# Side chains at the interface of a minibinder and a DUF3445 protein

Target, a DUF3445 domain-containing protein from Gammaproteobacteria: MKLNSEINSPLLPSPDQSTVLELGLRHGAMAEWLAVDDDLSIFHAHKLQQIDSHRGEVIAVLPESELAQKEFCRLLLAHLTERHGERYTISGNDLSTRDGRLKWPLPATDLQSCCLWIQEDICLLQALNEEYVLTAASVCSPSNWRLSEKIGKALGAIHDPVPGYGDTLHARTNKLLHKLGKDKVIIRYNWSVQAGNELCWRPELYPAQEPAGPYWRVERQTLRRLPETGAIAFGIRIFLESFTKLESRQPGFTATLREIIERLPEEQQRYKGLDSLLARPEFGALKS

Starting minibinder, 82 residues: GEVKRRKITAPLSPDSTLEEQRSVLSELDNLTEDELEVLQIDLQIYLEEAGSTKVEIIVLVKDDEVVVYFKAPSPSGLFFGF

Folding the sequences together gives this model.
């Protein structure tokens, strides 16, 4: 499903440091766990379509995840009603949006059910023999990522396509998850460029050239400890903004991004799909 | 509540010692020892990905909540491979 959004990207190249993409690593309060906004109905329709057409590719669970999924649904419901009460309410046996557009039966005890309430994709990670393993996921908006290749695997296998990821980063990331306390959310942003505005982005499905132009893709990634089971909830919320819109509201965006890209190692450029976009004539500032 | 912004700039890199990293992070108020340890691990991951020799630490405080984030020149921004 295509996302035609009025929501501004939360991450931009810095105009004051034209050669720097400012990427924050953020330790935030629990109130910042999820990024729910006016695009909820579009994401909801997208998730229903993905589950209906591609269930085995977008939902995966292992038996070990049953209690973690139940805990996640309980914590999610509490969070939405306590922290996002302007958008959500409980009416009878249902969770509803206050605009009356969406309604879901309660209780929900699995990711397939409760992830429909939000825009984020969710992965649950559980420590098995001191290694965090992907034990449940609802991933309807992946970029160059297949859930069937990742379920039941440790962090190293999950990061296999990432350039420069190695034993040192694996050990530090696993230690980070092990040490993450119950009261904080880690928030990170990742970025990439894609040729269209499809929420589920797979390069083999979309040509290198698209009439709609390239889009700035930002992933707001969150890590949260589930306190009862000890599982980690990894959330991914997608933002898409066209280069045309970005250039209009931040003149020089394309030139700044080109300078940042030119400093990346070639492996990083390929991983982000930037080679195909640098070949496009309308983005001559990205061609060098 | 009122948002207070504090900016700390430090010449940290992947080669910086744990003590150097911890000295910079210890300037942050209202964090427990466990929270400082998590921030230090996260900083180590960020420095390894970015390869930077300069880190800015920005602290926002609202209603006794503390938000800390790092930024540096030319970071890769990779996290979990998405």
């Amino acid at each position: 499903m295509k996302l035609n959004s009025e929501i501004n990207s939360p991450l931009l190249p810095s105009p004051d440091q034209s050669t720097v993409l400012e990427l924050g690593l953020r330790h935030g309060a629990m109130a910042e766990w999820l990024a729910v906004d006016d695009d909820l109905s579009i994401f909801h329709a997208h998730k229903l379509q993905q589950i209906d057409s591609h269930r085995g590719e977008v939902i995966a669970v292992l038996p070990e995840s049953e209690l973690a999924q139940k805990e996640f649904c309980r914590l999610l419901l509490a969070h939405l009603t306590e922290r996002h009460g302007e958008r959500y309410t409980i009416s009878g046996n249902d969770l509803s949006t206050r605009d009356g557009r969406l309604k879901w039966p309660l209780p929900a005890t699995d990711l397939q059910s409760c992830c429909l309430w939000i825009q984020e994709d969710i992965c649950l990670l559980q420590a098995l023999n001191e290694e965090y393993v992907l034990t449940a996921a609802s991933v309807c908006s992946p970029s160059n990522w297949r859930l069937s290749e990742k379920i039941g695997k440790a962090l190293g296998a999950i990061h296999d396509p990432v350039p420069g990821y190695g034993d040192t980063l694996h050990a530090r990331t696993n230690k980070l998850l092990h040490k993450l306390g119950k009261d904080k959310v880690i928030i990170r942003y990742n970025w990439s460029v894609q040729a269209g505005n499809e929420l589920c982005w797979r390069p083999e499905l979309y040509p290198a050239q698209e009439p709609a132009g390239p889009y700035w893709r930002v992933e707001r990634q969150t890590l949260r400890r589930l306190p009862e089971t000890g599982a980690i909830a990894f959330g991914i919320r997608i933002f898409l903004e066209s280069f045309t819109k970005l250039e209009s509201r931040q003149p020089g965006f394309t030139a700044t991004l080109r300078e940042i890209i030119e400093r990346l190692p070639e492996e990083q450029q390929r991983y982000k799909g930037l080679d195909s976009l640098l070949a496009r004539p309308e983005f001559g500032a990205l061609k060098s | 509540g009122e948002v207070k912004r504090r900016k700390i700039t430090a010449p940290l890199s992947p080669d910086s010692t744990l003590e150097e990293q911890r000295s910079v992070l210890s300037e942050l108020d209202n964090l427990t020892e466990d929270e400082l340890e998590v921030l230090q691990i996260d900083l180590q991951i960020y420095l390894e990905e970015a390869g930077s020799t300069k880190v800015e630490i920005i602290v926002l405080v609202k209603d006794d909540e503390v938000v800390v984030y790092f930024k540096a020149p030319s970071p890769s921004g990779l996290f979990f491979g998405f």

The site had three parts. The binder's third strand paired with the target strand running from Glu22 to Gly28. Its second helix lay across that strand and the target helix bearing Arg172, Leu176 and Lys179. Its C-terminal tail reached toward target His159, Arg188, Leu223 and Phe234.

All structures and outcomes here were computed, and none was tested in the laboratory. Each mutant was compared with the reference, meaning the best design up to that point.

## The paired strand

The first replacement was Tyr69→Glu in the binder's third strand, where the tyrosine had rested against target Gly24 and Arg26. The mutant ranked far better and became the reference. Glu69 formed a salt bridge with target Arg26, while binder Lys71 lost its bridge to target Glu22. A negative charge probably suited the arginine better than an aromatic ring had.

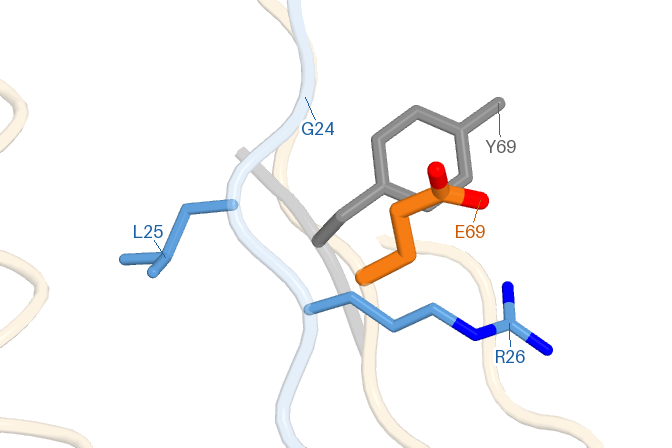
Tyr69→Glu beside target Gly24, Leu25 and Arg26, with the old side chain gray, the new one orange and target residues blue. Here and below, any dashes link polar atoms that lie close in one sampled model; the text follows the consensus of the predictions, so the two can differ.

Farther along the strand, Ala72→Leu enlarged a residue that had only grazed target Leu21 and Glu22. It ranked worse, so alanine stayed. Leucine merely brushed target Val20 and Leu21, and binder Tyr46 lost its hydrogen bond to the backbone of target Leu23. The added bulk may have unsettled its neighbors without finding a pocket.

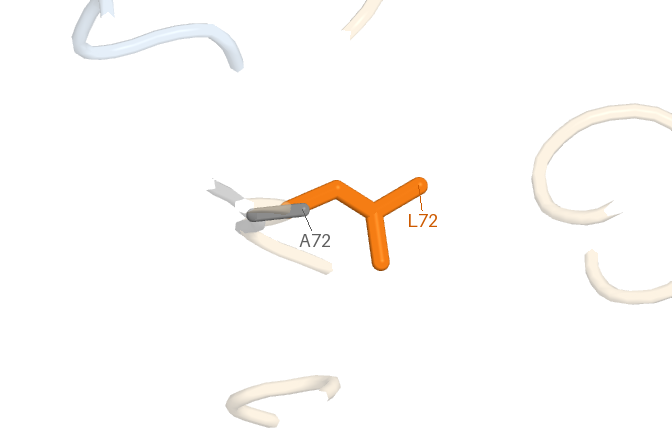
Ala72→Leu, with no target residue near enough to be drawn.

Glu35→Lys and Glu69→Asp came together. Glu35, in the second helix, had been in faint contact with target Lys184, while Glu69 had bridged to target Arg26. The pair ranked far worse and was dropped. The binder could not be placed reliably, leaving no contacts to interpret. Repulsion between lysines or the shorter reach of aspartate could have contributed.

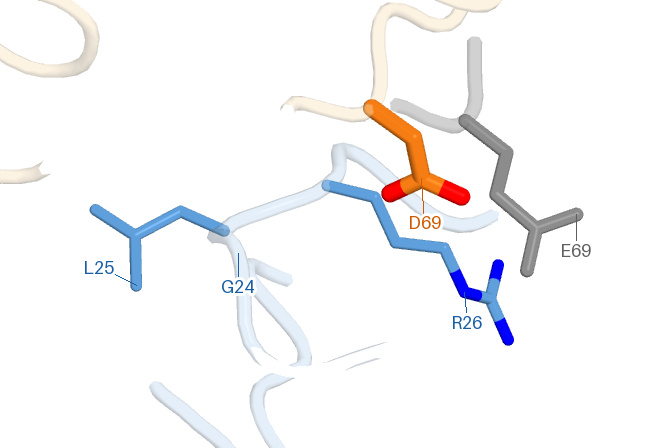
Glu69→Asp with target Gly24, Leu25 and Arg26.

## The margins of the tail and helix

In the tail, Gly77→His added a side chain where glycine had lightly touched target Tyr189 and Asn190. This mutant ranked worse and was set aside. Histidine made the same marginal contacts, and binder Leu78 came away from target Tyr271. The loop may have depended on glycine's backbone freedom.

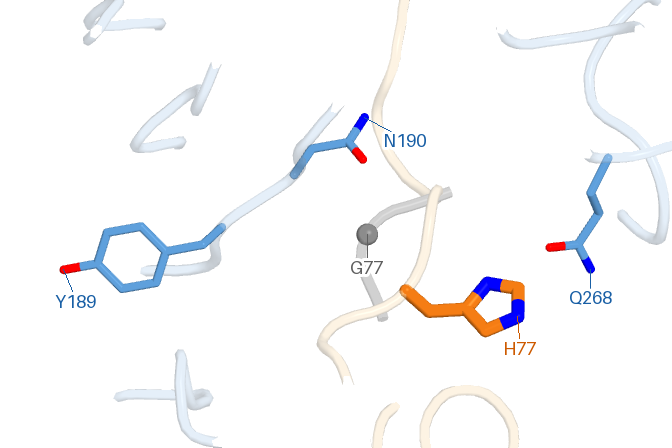
Gly77→His near target Tyr189, Asn190 and Gln268.

Leu43→Phe altered a helix residue that had skimmed target Leu25. A worse ranking followed, and leucine was retained. The ring found no stable partner on the target, suggesting that extra hydrophobic surface was of little use here.

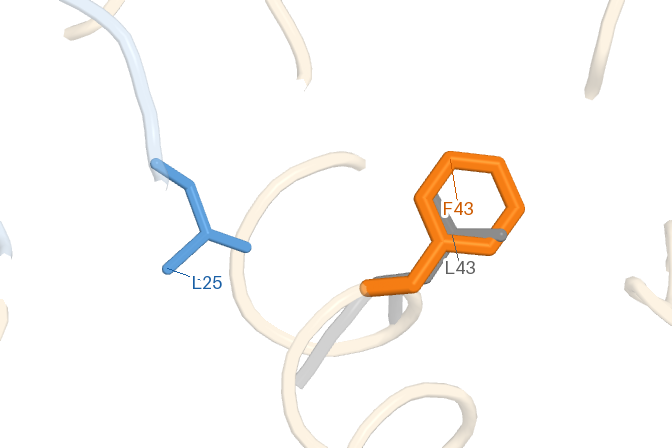
Leu43→Phe beside target Leu25.

## The helix face and neighboring strand

Asp42→Met changed the middle of the helix. Aspartate had lain against target Leu25, His27 and Leu176, with a hydrogen bond to His27 and a salt bridge to target Arg188. The mutant ranked better, and Met42 was carried forward. Methionine gave up both polar bonds but nestled among target Leu25, Arg26, His27, Leu176 and Ile186. Burying a charge means stripping away its water, so a flexible nonpolar chain probably fitted this largely hydrophobic patch at lower cost.

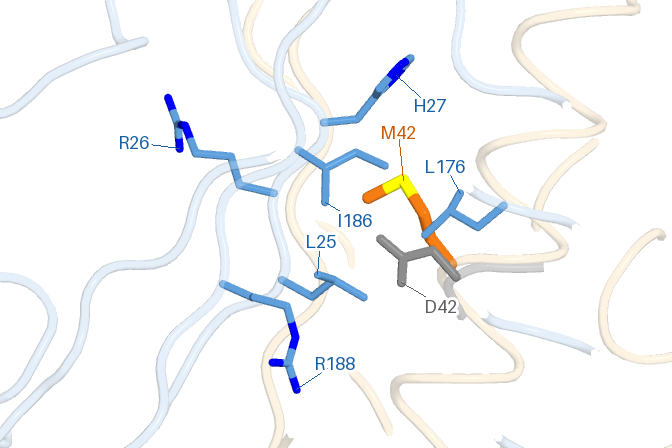
Asp42→Met among target Leu25, Arg26, His27, Leu176, Ile186 and Arg188.

On the strand, Val67→Gln replaced a residue lying against target Arg26, Gly28 and Ala29. It ranked worse and was not kept. Glutamine hydrogen-bonded to Arg26 and still touched the other two, so the contacts did not explain the result. Valine's preference for strand conformations may have mattered.

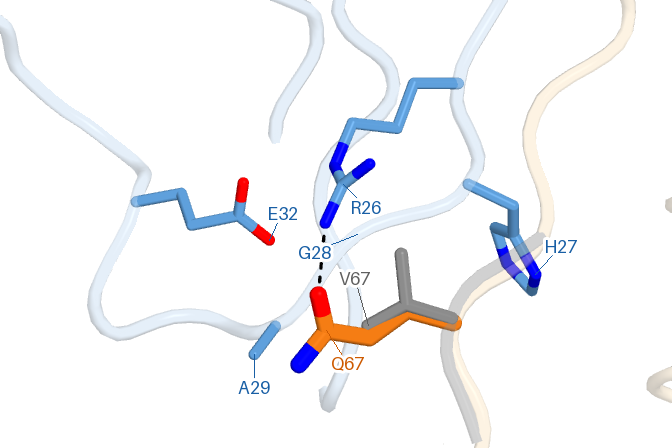
Val67→Gln near target Arg26, His27, Gly28 and Ala29.

The next mutant combined Tyr46→Leu and Glu49→Gln in the helix. Tyrosine had touched target Gly24 and Leu25 and hydrogen-bonded to the backbone of Leu23, while glutamate had formed a salt bridge with target Arg188. Together they ranked better, and both entered the reference. Leu46 met target Leu23 and Gly24, Gln49 met target Leu23 and Leu169, and binder Ala72 gained a backbone hydrogen bond with target Leu23. A smaller, less charged helix face may have let the strand pairing extend, though neither replacement could be credited alone.

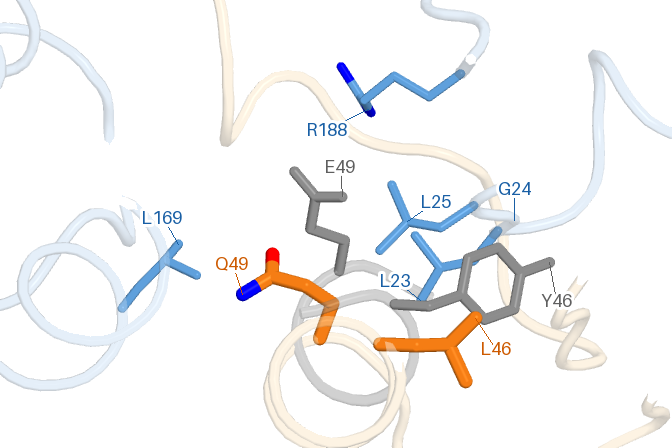
Tyr46→Leu and Glu49→Gln with target Leu23, Gly24, Leu25, Leu169 and Arg188.

## The helix ends and the tail

Glu37→Arg reversed a helix charge that had paired with target Lys179, and the accompanying Leu78→Phe enlarged a tail residue resting on target Tyr271. The ranking was about the same, and neither was adopted. Arg37 had no lasting target contact, while Phe78 lay against target Val162. A loss and a gain may have cancelled, or both may have mattered little.

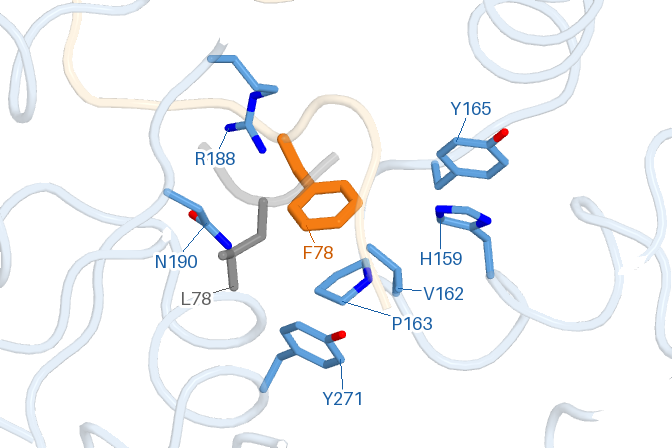
Leu78→Phe amid target residues including His159, Val162 and Tyr271.

Gln49→Phe put a ring where glutamine had touched target Leu23 and Leu169. This mutant ranked roughly level with the reference, which kept Gln49. Phenylalanine contacted only Leu169, and the position seemed to tolerate quite different neutral side chains.

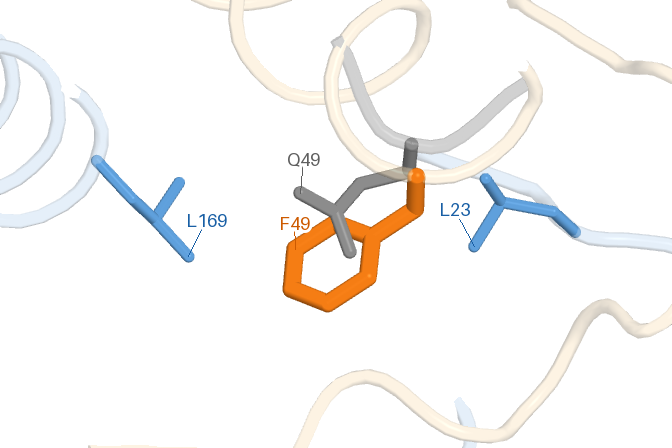
Gln49→Phe beside target Leu23 and Leu169.

Pro75→Asp removed a tail proline that had leaned on target Ile260. The ranking hardly moved, and proline stayed. Aspartate found no steady partner, while binder Phe79 gained contacts with target Leu23 and Trp191. The tail may have compensated by shifting.

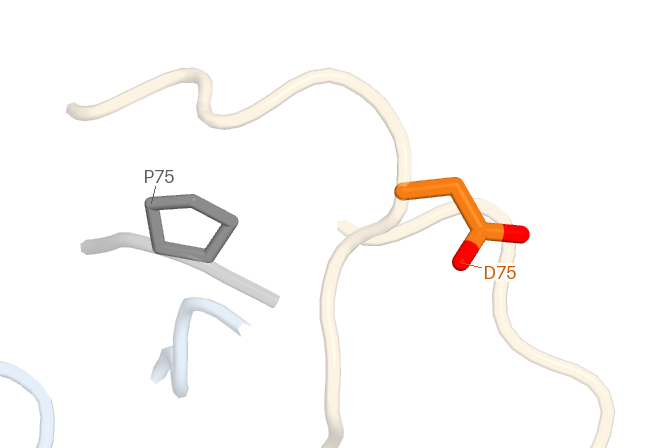
Pro75→Asp, with the old binder overlaid on the new pose and no target residue close enough to show.

Phe80→Val shrank a tail residue that had sat against target Thr173, Leu223 and Phe234. The mutant ranked better and took over as the reference. Valine lay elsewhere, against target Gly164, Tyr165 and Leu169. Binder Gly77 and Leu78 now engaged target Trp191, and binder Phe82 was in contact with target Leu223 and Phe234. The benefit probably came from a rearrangement of the tail as a whole.

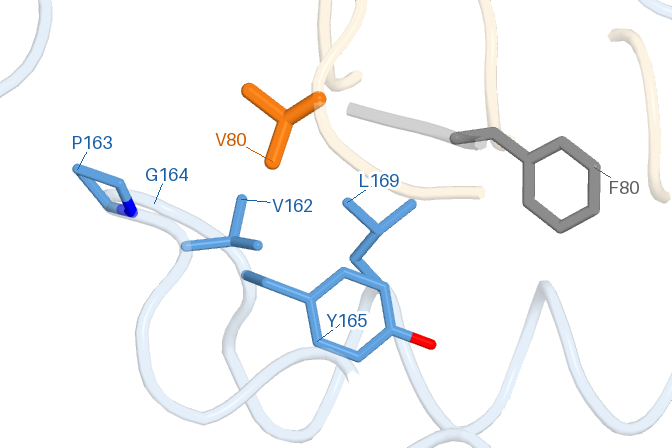
Phe80→Val near target Gly164, Tyr165 and Leu169, with the old binder overlaid on the new pose.

Ser76→Val changed a tail residue whose backbone had hydrogen-bonded to target Trp191. It ranked worse, leaving serine in place. Valine touched target Pro265, but neither it nor binder Gly77 kept the backbone bond to Trp191. A branched side chain may have disfavored the loop shape those bonds required.

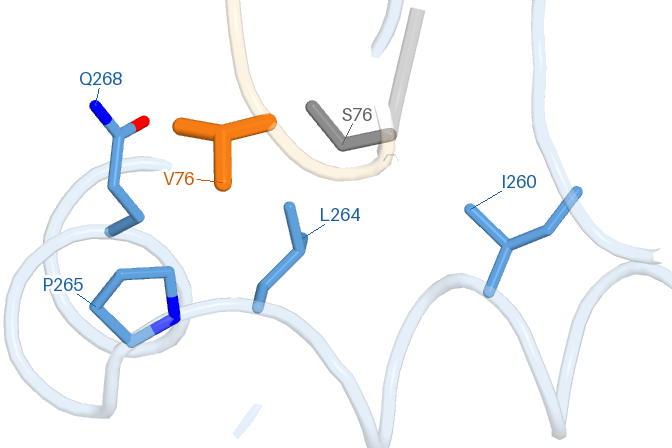
Ser76→Val near target Ile260, Leu264, Pro265 and Gln268.

## Around target Arg188 and Leu23

Back in the helix, Met42→Trp enlarged the residue seated among target Leu25, Arg26, His27, Leu176 and Ile186. The mutant ranked far worse, and methionine remained. Tryptophan kept Leu25 and Leu176 and reached target Arg188 but lost the rest, while binder Val38, Ile45 and Gln49 also lost contacts. The rigid ring system was probably too large for the helix to sit as before.

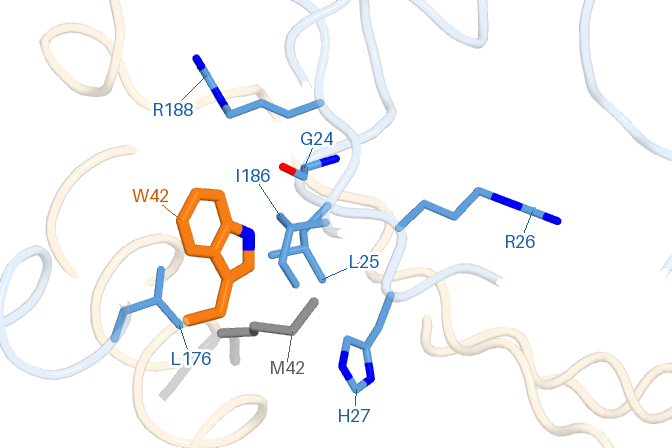
Met42→Trp among target Leu25, His27, Leu176, Ile186 and Arg188.

Phe82→Tyr added a hydroxyl to the binder's terminal residue, which had touched target Arg188, Leu223 and Phe234 and bonded through its backbone to target His159. With the ranking essentially unchanged, phenylalanine was kept. Tyrosine preserved those contacts and added target Thr173 and Gln221, suggesting that the shared ring did most of the work.

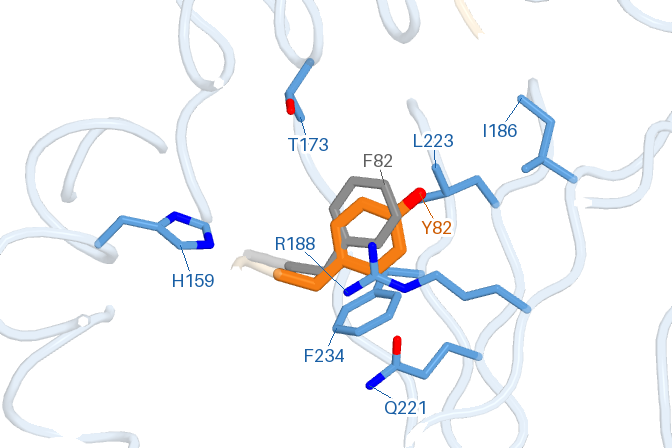
Phe82→Tyr with target His159, Thr173, Arg188, Gln221, Leu223 and Phe234.

Glu69→Asp was then paired with Phe79→Leu. The strand glutamate had bridged to target Arg26, and the tail phenylalanine had touched target Leu23, Gly24 and Arg188, with a backbone bond to Asn190. The combination ranked worse and was discarded. Asp69 retained the salt bridge, whereas Leu79 lost target Gly24 and Asn190. That hinted at a cost of removing the ring, but both mutants containing Asp69 had ranked lower, so the cause remained uncertain.

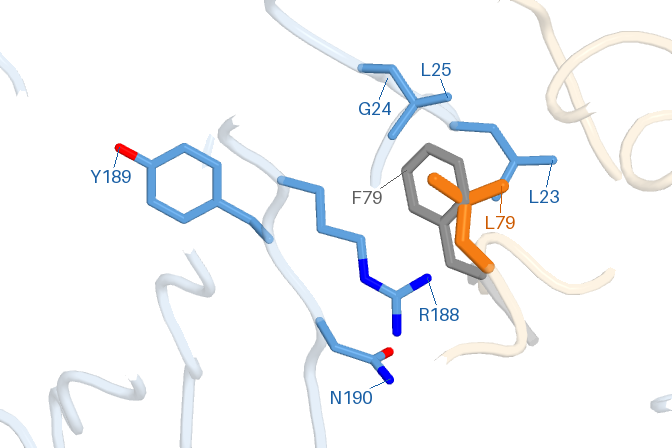
Phe79→Leu near target Leu23, Gly24, Arg188 and Asn190.

Leu46→Ile was combined with Pro75→Asp. The helix leucine had rested on target Leu23 and Gly24, and the tail proline by now only grazed target Leu21, Ile260 and Arg263. The mutant ranked on a par with the reference, and neither replacement was taken up. Ile46 kept the same partners and Asp75 just brushed Ile260, so either branched aliphatic residue appeared adequate at position 46.

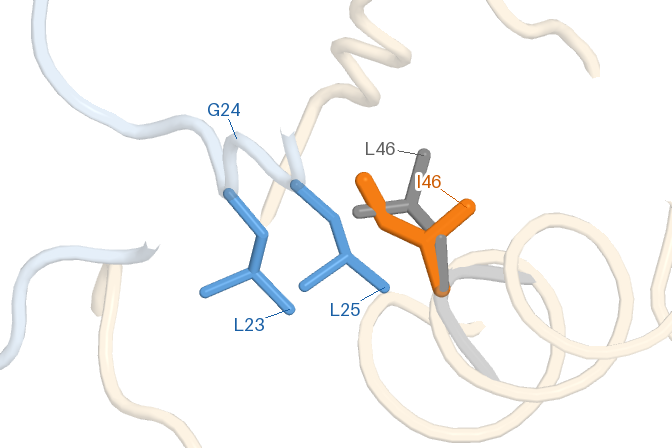
Leu46→Ile beside target Leu23, Gly24 and Leu25.

## The whole interface

The best design carried Asp42→Met, Tyr46→Leu, Glu49→Gln, Tyr69→Glu and Phe80→Val. It ranked far better than the start, and its interface was predicted with confidence.

Its sequence: GEVKRRKITAPLSPDSTLEEQRSVLSELDNLTEDELEVLQIMLQILLEQAGSTKVEIIVLVKDDEVVVEFKAPSPSGLFVGF

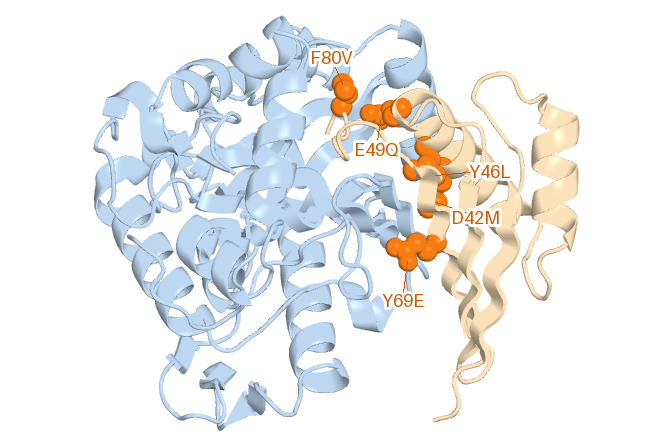
The final complex, with the target pale blue, the binder pale orange and side chains that differ from the start as orange spheres.

On the binder's strand, the predictions favored backbone pairing with target Leu23, Leu25 and His27, and a glutamate at 69 facing target Arg26. Valine at 67 was preferred to glutamine, and alanine at 72 to leucine.

On the helix, they favored a nonpolar face of Val38, Ile41, Met42 and Ile45 over target Leu25, His27 and Leu176. Binder position 42 did best with a flexible, medium-sized hydrophobic chain. An aliphatic residue at 46 and a neutral one at 49 were favored as a pair.

In the tail, they favored small residues at 76 and 77 near target Trp191 and a compact valine at 80. Either ring tested served at 82, and phenylalanine was tentatively preferred at 79. The predictions argued against added bulk at binder positions 43, 72, 76 and 77, against tryptophan at 42, and against preserving a salt bridge at the expense of fitting a hydrophobic patch.